# Designing a nanobody against a Bacteroidota endonuclease

The target is an endonuclease from Bacteroidota, possibly a single domain of it: MGEFVVYILSSYRANKLYTGHTSDLISRIRSHNEFGKGWTARYRPWHVIYMEFYATKQEALCREKWLKSGVGREFIAKNIKFD

The starting nanobody, numbered sequentially along its chain, is: EVQLVESGGGLVQPGGSLRLSCAASGFTDSLFLMGWFRQAPGQEREFVALIFLRFGLLDYSDSARGRFTISRDNAKNTVYLQMNSLKPEDTGVYFCAAKRAGRRQISLKMDYWGQGTQVTVSS

Modelled complex:
Amino acid sequence: MGEFVVYILSSYRANKLYTGHTSDLISRIRSHNEFGKGWTARYRPWHVIYMEFYATKQEALCREKWLKSGVGREFIAKNIKFD
Amino acid sequence: EVQLVESGGGLVQPGGSLRLSCAASGFTDSLFLMGWFRQAPGQEREFVALIFLRFGLLDYSDSARGRFTISRDNAKNTVYLQMNSLKPEDTGVYFCAAKRAGRRQISLKMDYWGQGTQVTVSS
């Protein structure tokens, strides 16, 4: 698997999605759910629903940007569903 | 091929506890995550708890958080769900599920499902 992870989180209670990237998924998810202070702290808890692995940070950033676009949101709605 | 076998279901009174087990067999080295889902009569199957086997990350639904604990016996390819403070709304069939490691993209659409074990919480 690649070193960088592009991930999508779902807040079911707030009906929100969050897309990000990281080289340390466990630490980043704990920050979102436990001790981080950003926008995501308002809508805890968050659940990882999708991951993509990349070898370089630039690839991960490009994919994250795409997922945040209108076409990316359509891809998410069509292809990324919690079973 | 992976096979999942659940056990530990039963009838309990409200406030009681149960421990579910899911034994995985076959080509289990390829598994990325395992978890528990449940389905009540007339309802859609819902997420209960997940364990990401490589990272050790745990996740719980809002209804399970604080009452249920997912854990793994690394040596036995067995995942457990300890259910405490059970309520009538926890009644349903509990399914073990697993996801193989994907190439690059990993969603939560599960690849393997067990047959289910019945949990009934009633006075």
């Amino acid at each position: 698997m690649g070193e960088f992870v592009v991930y999508i989180l779902s807040s079911y209670r707030a009906n929100k999605l969050y897309t990000g990237h990281t080289s340390d998924l466990i630490s980043r998810i704990r920050s979102h759910n436990e001790f981080g202070k950003g926008w995501t702290a308002r809508y805890r808890p968050w659940h990882v629903i999708y991951m993509e692995f990349y070898a370089t940070k630039q690839e991960a950033l490009c994919r994250e940007k795409w997922l945040k676009s209108g076409v990316g949101r359509e891809f998410i709605a069509k292809n990324i569903k919690f079973d | 091929e992976v096979q999942l076998v659940e056990s530990g279901g039963g009838l309990v009174q409200p406030g009681g506890s149960l421990r579910l087990s899911c034994a995985a067999s076959g080509f289990t080295d390829s598994l990325f995550l395992m978890g528990w889902f449940r389905q009540a009569p007339g309802q859609e199957r819902e997420f209960v708890a997940l364990i990401f086997l490589r990272f050790g990350l745990l996740d719980y639904s809002d209804s399970a958080r604080g009452r249920f604990t997912i854990s793994r016996d690394n040596a036995k390819n067995t995942v457990y769900l300890q259910m405490n403070s059970l309520k009538p709304e926890d009644t349903g069939v509990y399914f073990c599920a697993a996801k193989r490691a994907g190439r690059r993209q990993i969603s939560l659409k599960m690849d393997y499902w067990g047959q289910g074990t019945q949990v009934t919480v009633s006075s």

Nothing here is measured experimentally: all structures and binding effects are computational predictions.

Design 1. Two substitutions in the nanobody's CDR2, Phe52 to Val and Arg54 to Leu, score far below the starting design, our first reference. Originally, Phe52 rests against target Met51 and Arg54 against target Met1. The variant cannot be placed reliably on the target, so its contacts are unknown. Losing an aromatic ring beside a methionine may be costly, but the two effects cannot be separated. Neither substitution is kept.

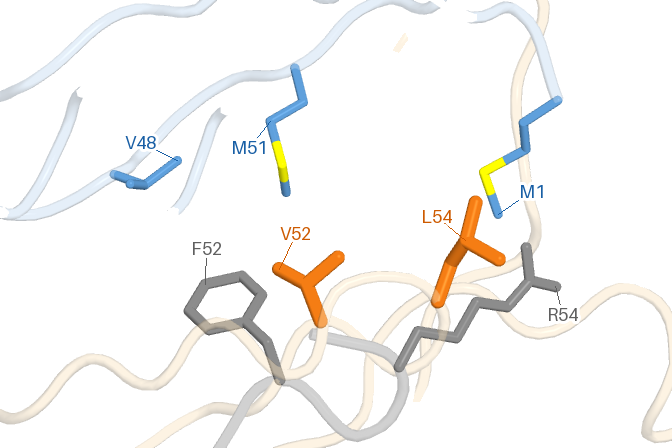
Phe52 to Val and Arg54 to Leu, with old side chains in gray, new ones in orange, and target Met1, Val48 and Met51 in blue. Each close-up shows one of several predicted models, with close polar atoms joined by dashes; the discussion ignores those that don't recur across predictions.

Design 2. With Gln105 to Ile in CDR3, predicted binding is much stronger. Glutamine hydrogen-bonds to target Tyr50 and Glu52, whereas isoleucine lies against target Met51 and pairs with its backbone. The backbone bond to target Phe53 passes from binder Arg104 to Arg103, which also meets target Tyr54, and Arg104 gains a salt bridge to target Glu52. Binder Phe47 and Leu50 lose touch with target Phe82. A hydrophobic, strand-favoring residue seems to settle CDR3 into a better alignment along the target's strand. This design becomes the reference.

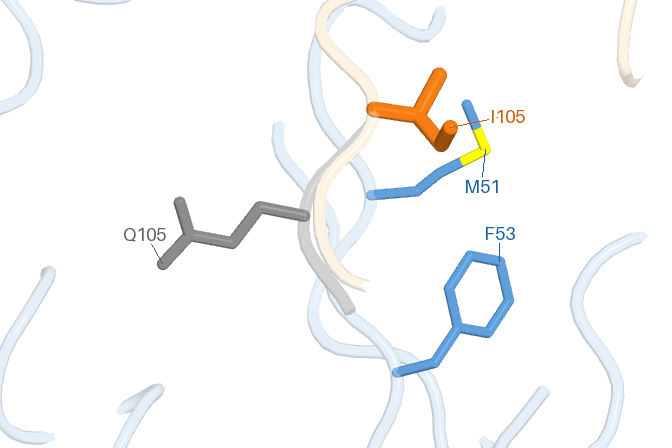
Gln105 to Ile near target Met51 and Phe53, with the old binder superimposed on the new pose.

Design 3. Combining Arg104 to Glu with Ile105 to Val in CDR3 is predicted to be deleterious. Valine retains the contacts with target Met51. Glu104 hydrogen-bonds to target Tyr50 and removes the positive charge near target Arg63, but it replaces the salt bridge to target Glu52 with two neighboring negative charges. That repulsion, the smaller side chain at 105, or both could be responsible. The reference stands.

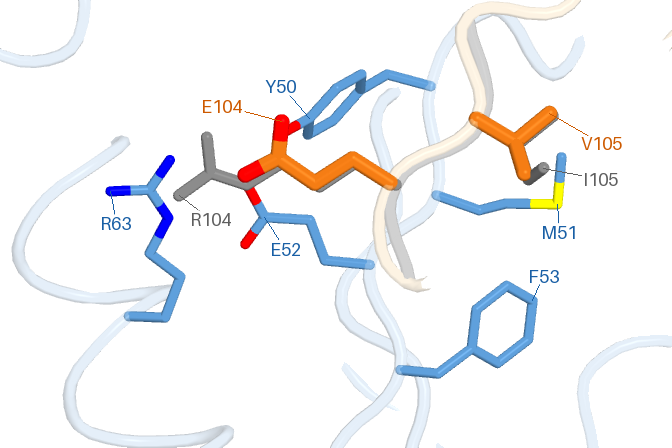
Arg104 to Glu and Ile105 to Val, shown with target Tyr50, Met51, Glu52 and Arg63.

Design 4. Phe52 to Tyr in CDR2, together with Ser107 to Asp in CDR3, underperforms badly in silico. Tyrosine touches target Met51 as phenylalanine does. Ser107 hydrogen-bonds to the backbones of target Val48 and Ile49, while aspartate gives up both bonds and sits against target Tyr50. The backbone bond to target Phe53 also slips back from binder Arg103 to Arg104, and new framework contacts with target Phe82 and Asp83 do not make up the difference. A charge may suit this nonpolar stretch poorly, although the tyrosine could also contribute. Both are dropped.

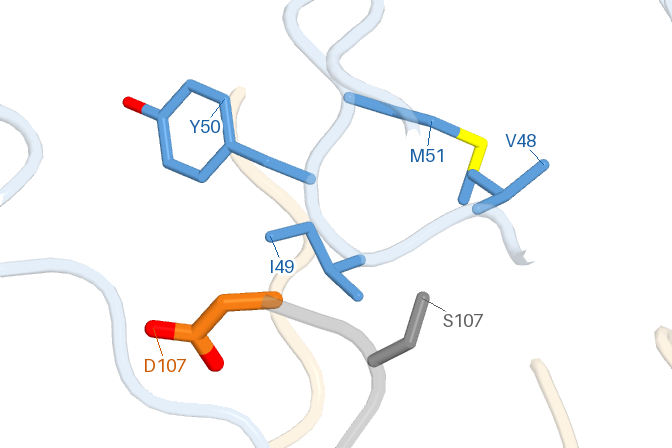
Ser107 to Asp beside target Val48, Ile49, Tyr50 and Met51.

Design 5. On its own, Ile105 to Val has a negative predicted effect. Where isoleucine has side-chain and backbone contact with target Met51, valine here only grazes Met51 and Tyr50. Binder Lys109 also loses a hydrogen bond to the backbone of target Asn79. Valine keeps the Met51 contacts in design 3 and still falls short, so the common factor may be the loss of isoleucine's extra carbon. Ile105 stays.

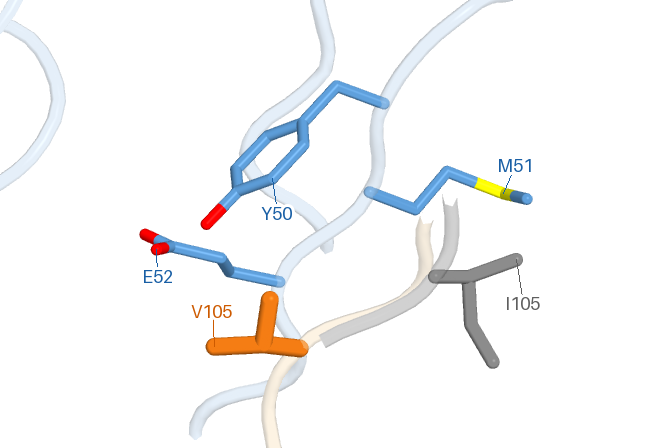
Ile105 to Val near target Tyr50, Met51 and Glu52, with the old binder overlaid on the new pose.

Design 6. Predicted binding is far weaker after Asp59 to Asn in CDR2. Aspartate lies against target His47 and hydrogen-bonds to it, while the asparagine variant yields no dependable model of the complex. The two side chains are almost the same size, which suggests that the negative charge, or having two oxygens to accept hydrogen bonds, matters beside this histidine. Asp59 is retained.

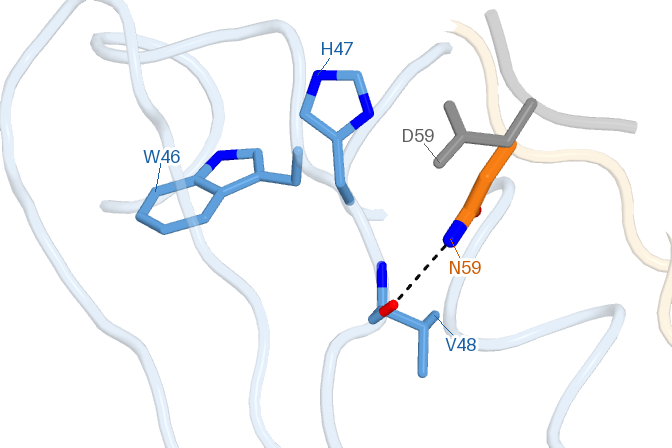
Asp59 to Asn with target Trp46, His47 and Val48.

Design 7. Ser107 to Arg in CDR3 scores far below the reference. Arginine still touches target Ile49 and reaches target Tyr12 for a new hydrogen bond, but serine's bonds to the backbones of target Val48 and Ile49 disappear. A long, charged side chain probably cannot fit here while the two backbones stay paired. The substitution is discarded.

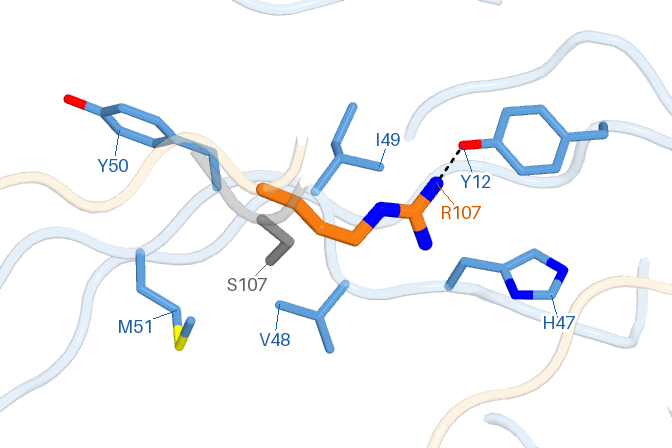
Ser107 to Arg among target residues including Tyr12, Val48 and Ile49.

Design 8. The CDR3 pair Arg103 to Tyr and Arg104 to Tyr is predicted to be strongly deleterious. In the reference, Arg103 bonds to the backbone of target Phe53 and leans on Tyr54, while Arg104 contacts target Tyr50 and forms the salt bridge to Glu52. No trustworthy binding arrangement emerges for the variant. Tyrosine cannot supply that salt bridge, and two rigid rings may be hard to accommodate, but neither substitution can be blamed individually. The reference is unchanged.

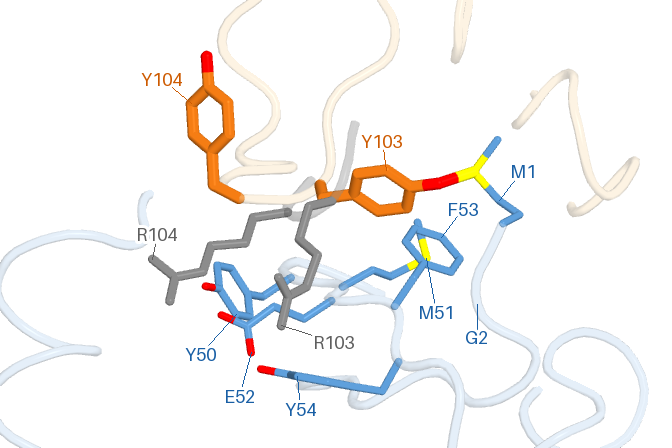
Arg103 to Tyr and Arg104 to Tyr alongside the target stretch from Tyr50 to Tyr54.

Design 9. Lys99 to Gln with Arg103 to Lys, both in CDR3, outperforms the reference in silico. Position 99 has no consistent contact with the target before or after, and Lys103 reproduces arginine's interactions with target Phe53 and Tyr54. Elsewhere, binder Lys109 loses its hydrogen bond to target Asn79. The contacts do not explain the gain, and either substitution could account for it. Both carry forward into the new reference.

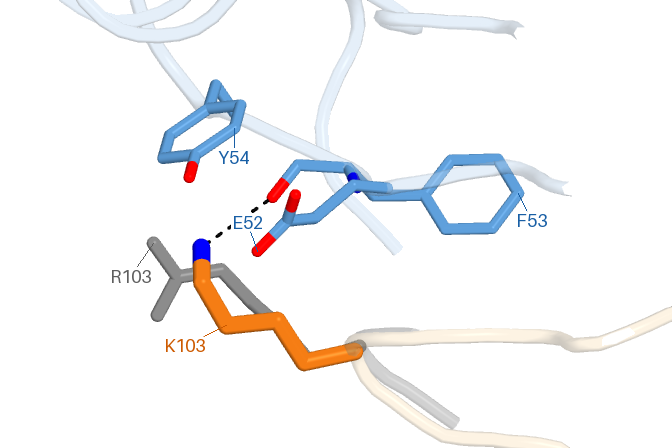
Arg103 to Lys next to target Glu52, Phe53 and Tyr54.

Design 10. For Leu57 to Phe in CDR2, the predicted effect is strongly negative. Leucine nestles against Ile26 and Ile29 on a target helix. Phenylalanine keeps Ile29 but trades Ile26 for Val48 on a target strand. Both side chains offer hydrophobic surface to hydrophobic partners, so the contacts alone do not account for so large a drop. Leu57 remains.

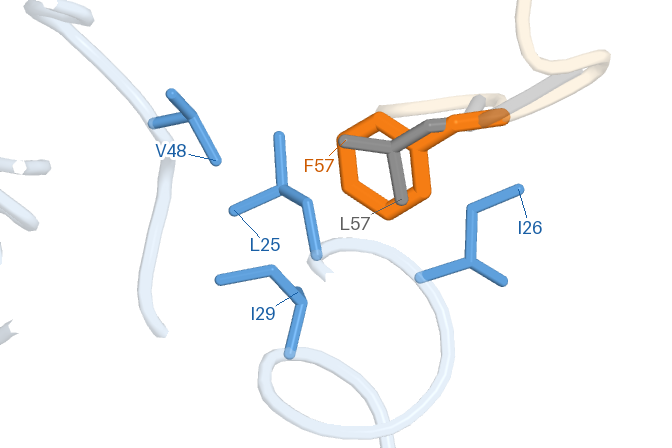
Leu57 to Phe with target Leu25, Ile26, Ile29 and Val48.

Design 11. Gly56 to Met in CDR2 is predicted to be neutral. Glycine only brushes target Ile26, and methionine finds no lasting partner on the target. The added side chain appears to be tolerated without contributing to the interface, and it is not carried forward.

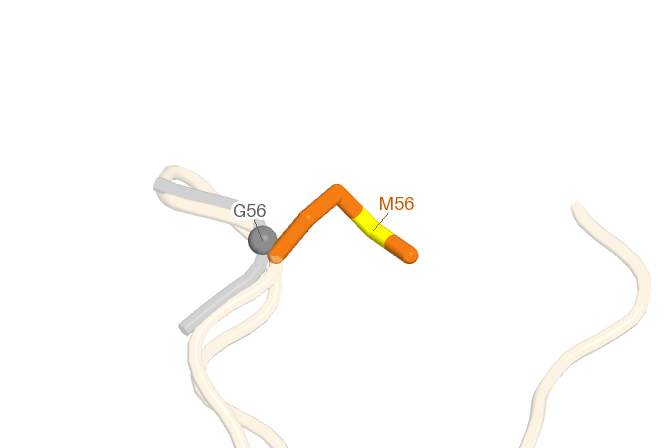
Gly56 to Met, with no target residue near enough to be drawn.

Design 12. Predicted binding is stronger with Ser107 to Val in CDR3. Serine's side-chain hydrogen bond to the backbone of target Val48 is lost, but valine preserves the backbone pairing with target Ile49 and makes nonpolar contact with both residues. A compact, beta-branched side chain plausibly suits this site because it favors an extended backbone and matches its hydrophobic neighbors. This design is the new reference.

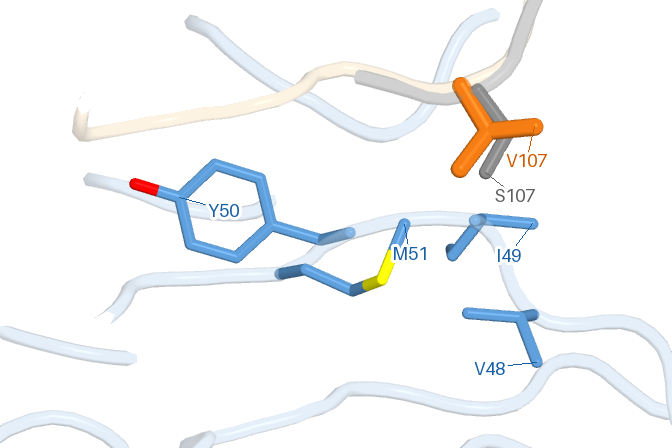
Ser107 to Val beside target Val48, Ile49, Tyr50 and Met51.

Design 13. At the same position, Val107 to Leu scores below the reference. Leucine keeps the contact and backbone bond with target Ile49 but loses valine's contact with target Val48. Hydrophobicity alone seems insufficient: leucine is longer and branches farther from the backbone, which may fit this site less well. Val107 stays.

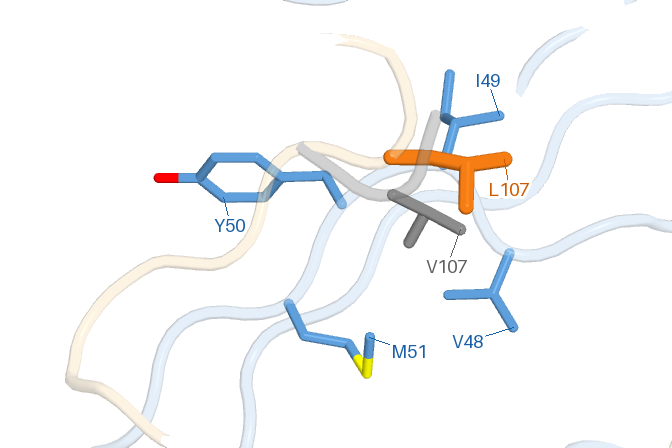
Val107 to Leu along the target stretch from Val48 to Met51.

Design 14. Two CDR2 substitutions, Leu57 to Asn and Asp59 to Phe, underperform by a wide margin in silico. Position 57 moves from target Ile29 to Ile26, and Phe59 leaves target His47 for Ile29 and Val48. Binder Phe55 loses target Leu25 and Phe53, although binder Ile105 picks up Phe53 and Lys109 reaches target Phe82. Losing the His47 hydrogen bond is a plausible cause, in line with design 6, but placing polar asparagine on a hydrophobic patch could also hurt. Neither is adopted.

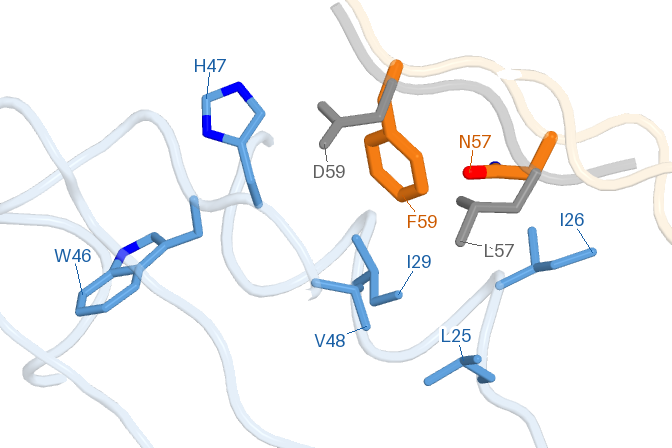
Leu57 to Asn and Asp59 to Phe, with target residues including Ile26, Ile29, His47 and Val48.

Design 15. Leu57 to Phe, now made in the reference carrying Val107, scores about level with it. Here leucine contacts only target Ile29, and phenylalanine keeps that contact while adding target Val48. Unlike in design 10, there is no contact with target Ile26 to lose, which may explain the milder result. The larger ring brings no predicted advantage in either background, and leucine is kept.

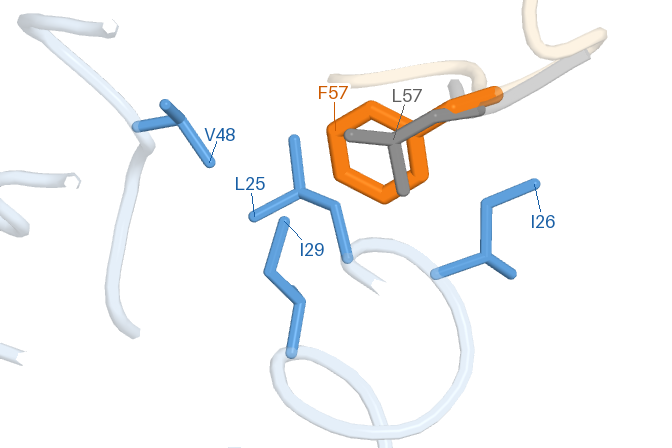
Leu57 to Phe near target Leu25, Ile26, Ile29 and Val48.

Design 16. Pairing Lys103 to Arg with Val107 to Thr in CDR3 has a large negative predicted effect. Arg103 fails to maintain lysine's contacts with target Phe53 and Tyr54. Thr107 loses the backbone bond to target Ile49 and only skims Ile49, Tyr50, Asn79 and Ile80. Binder Arg104 comes away from target Tyr50 and Glu52, Ile105 takes its place, and the backbone bond to target Met51 passes to binder Ile106, as in the starting alignment. Arg103 engages the target in earlier references, so suspicion falls on the polar threonine, but it is not tested alone. Both substitutions are rejected.

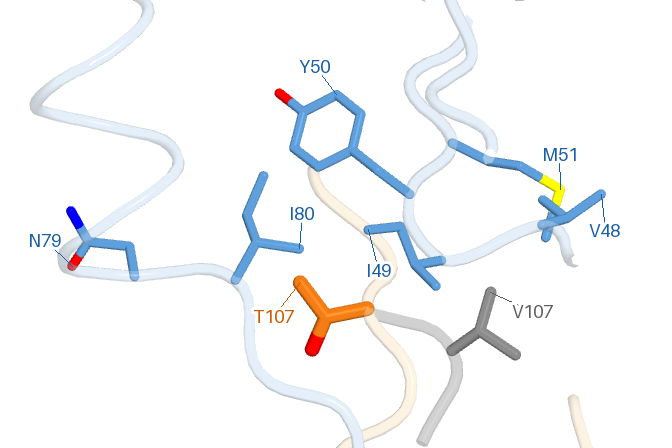
Val107 to Thr with target Val48, Ile49, Tyr50, Met51, Asn79 and Ile80.

The best design overall is design 12, which carries Lys99 to Gln, Arg103 to Lys, Gln105 to Ile and Ser107 to Val. It scores far above the starting nanobody, and its interface is predicted with confidence.

Its sequence is: EVQLVESGGGLVQPGGSLRLSCAASGFTDSLFLMGWFRQAPGQEREFVALIFLRFGLLDYSDSARGRFTISRDNAKNTVYLQMNSLKPEDTGVYFCAAQRAGKRIIVLKMDYWGQGTQVTVSS

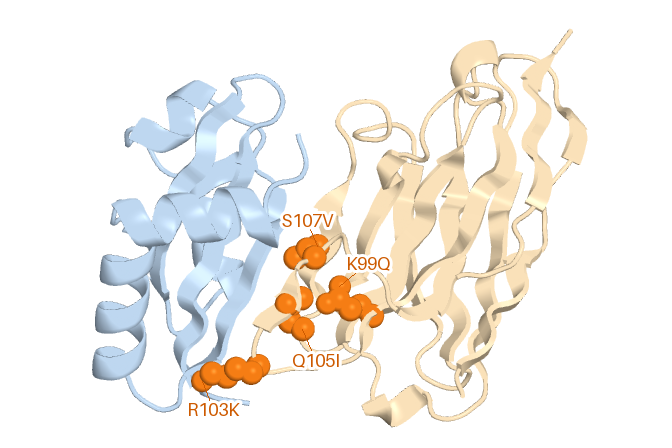
The final complex, with the target in pale blue, the binder in pale orange, and side chains that differ from the start as orange spheres.

Against this target, the predictions favor a CDR3 that runs along the target's strand, with binder positions 103, 105 and 107 making backbone bonds to target Phe53, Met51 and Ile49, respectively. Hydrophobic, beta-branched side chains of a particular size do best: isoleucine at 105 and valine at 107. Between the paired positions, binder Arg104 offers a positive charge to target Glu52, and binder Ile106 contacts target Tyr50 and Ile80. Lysine at 103 is favored in combination with glutamine at 99, though their separate contributions are unknown.

Outside CDR3, the favored design covers the target's nonpolar surface with hydrophobic side chains. Binder Phe32 and Phe52 meet target Met51, binder Phe55 spans target Leu25, Ile26 and Phe53, and binder Leu57 rests on target Ile29. Target His47 is the polar anchor, hydrogen-bonding to binder Asp59, Asp62 and the backbone of Tyr60.

The predictions argue against replacing Asp59, even with asparagine, shortening Ile105, or putting a longer or charged side chain at 107. Phenylalanine at 57 is neutral at best. Designs that replace Phe52 or Arg104, or put threonine at 107, also score lower, although that evidence comes only from paired substitutions.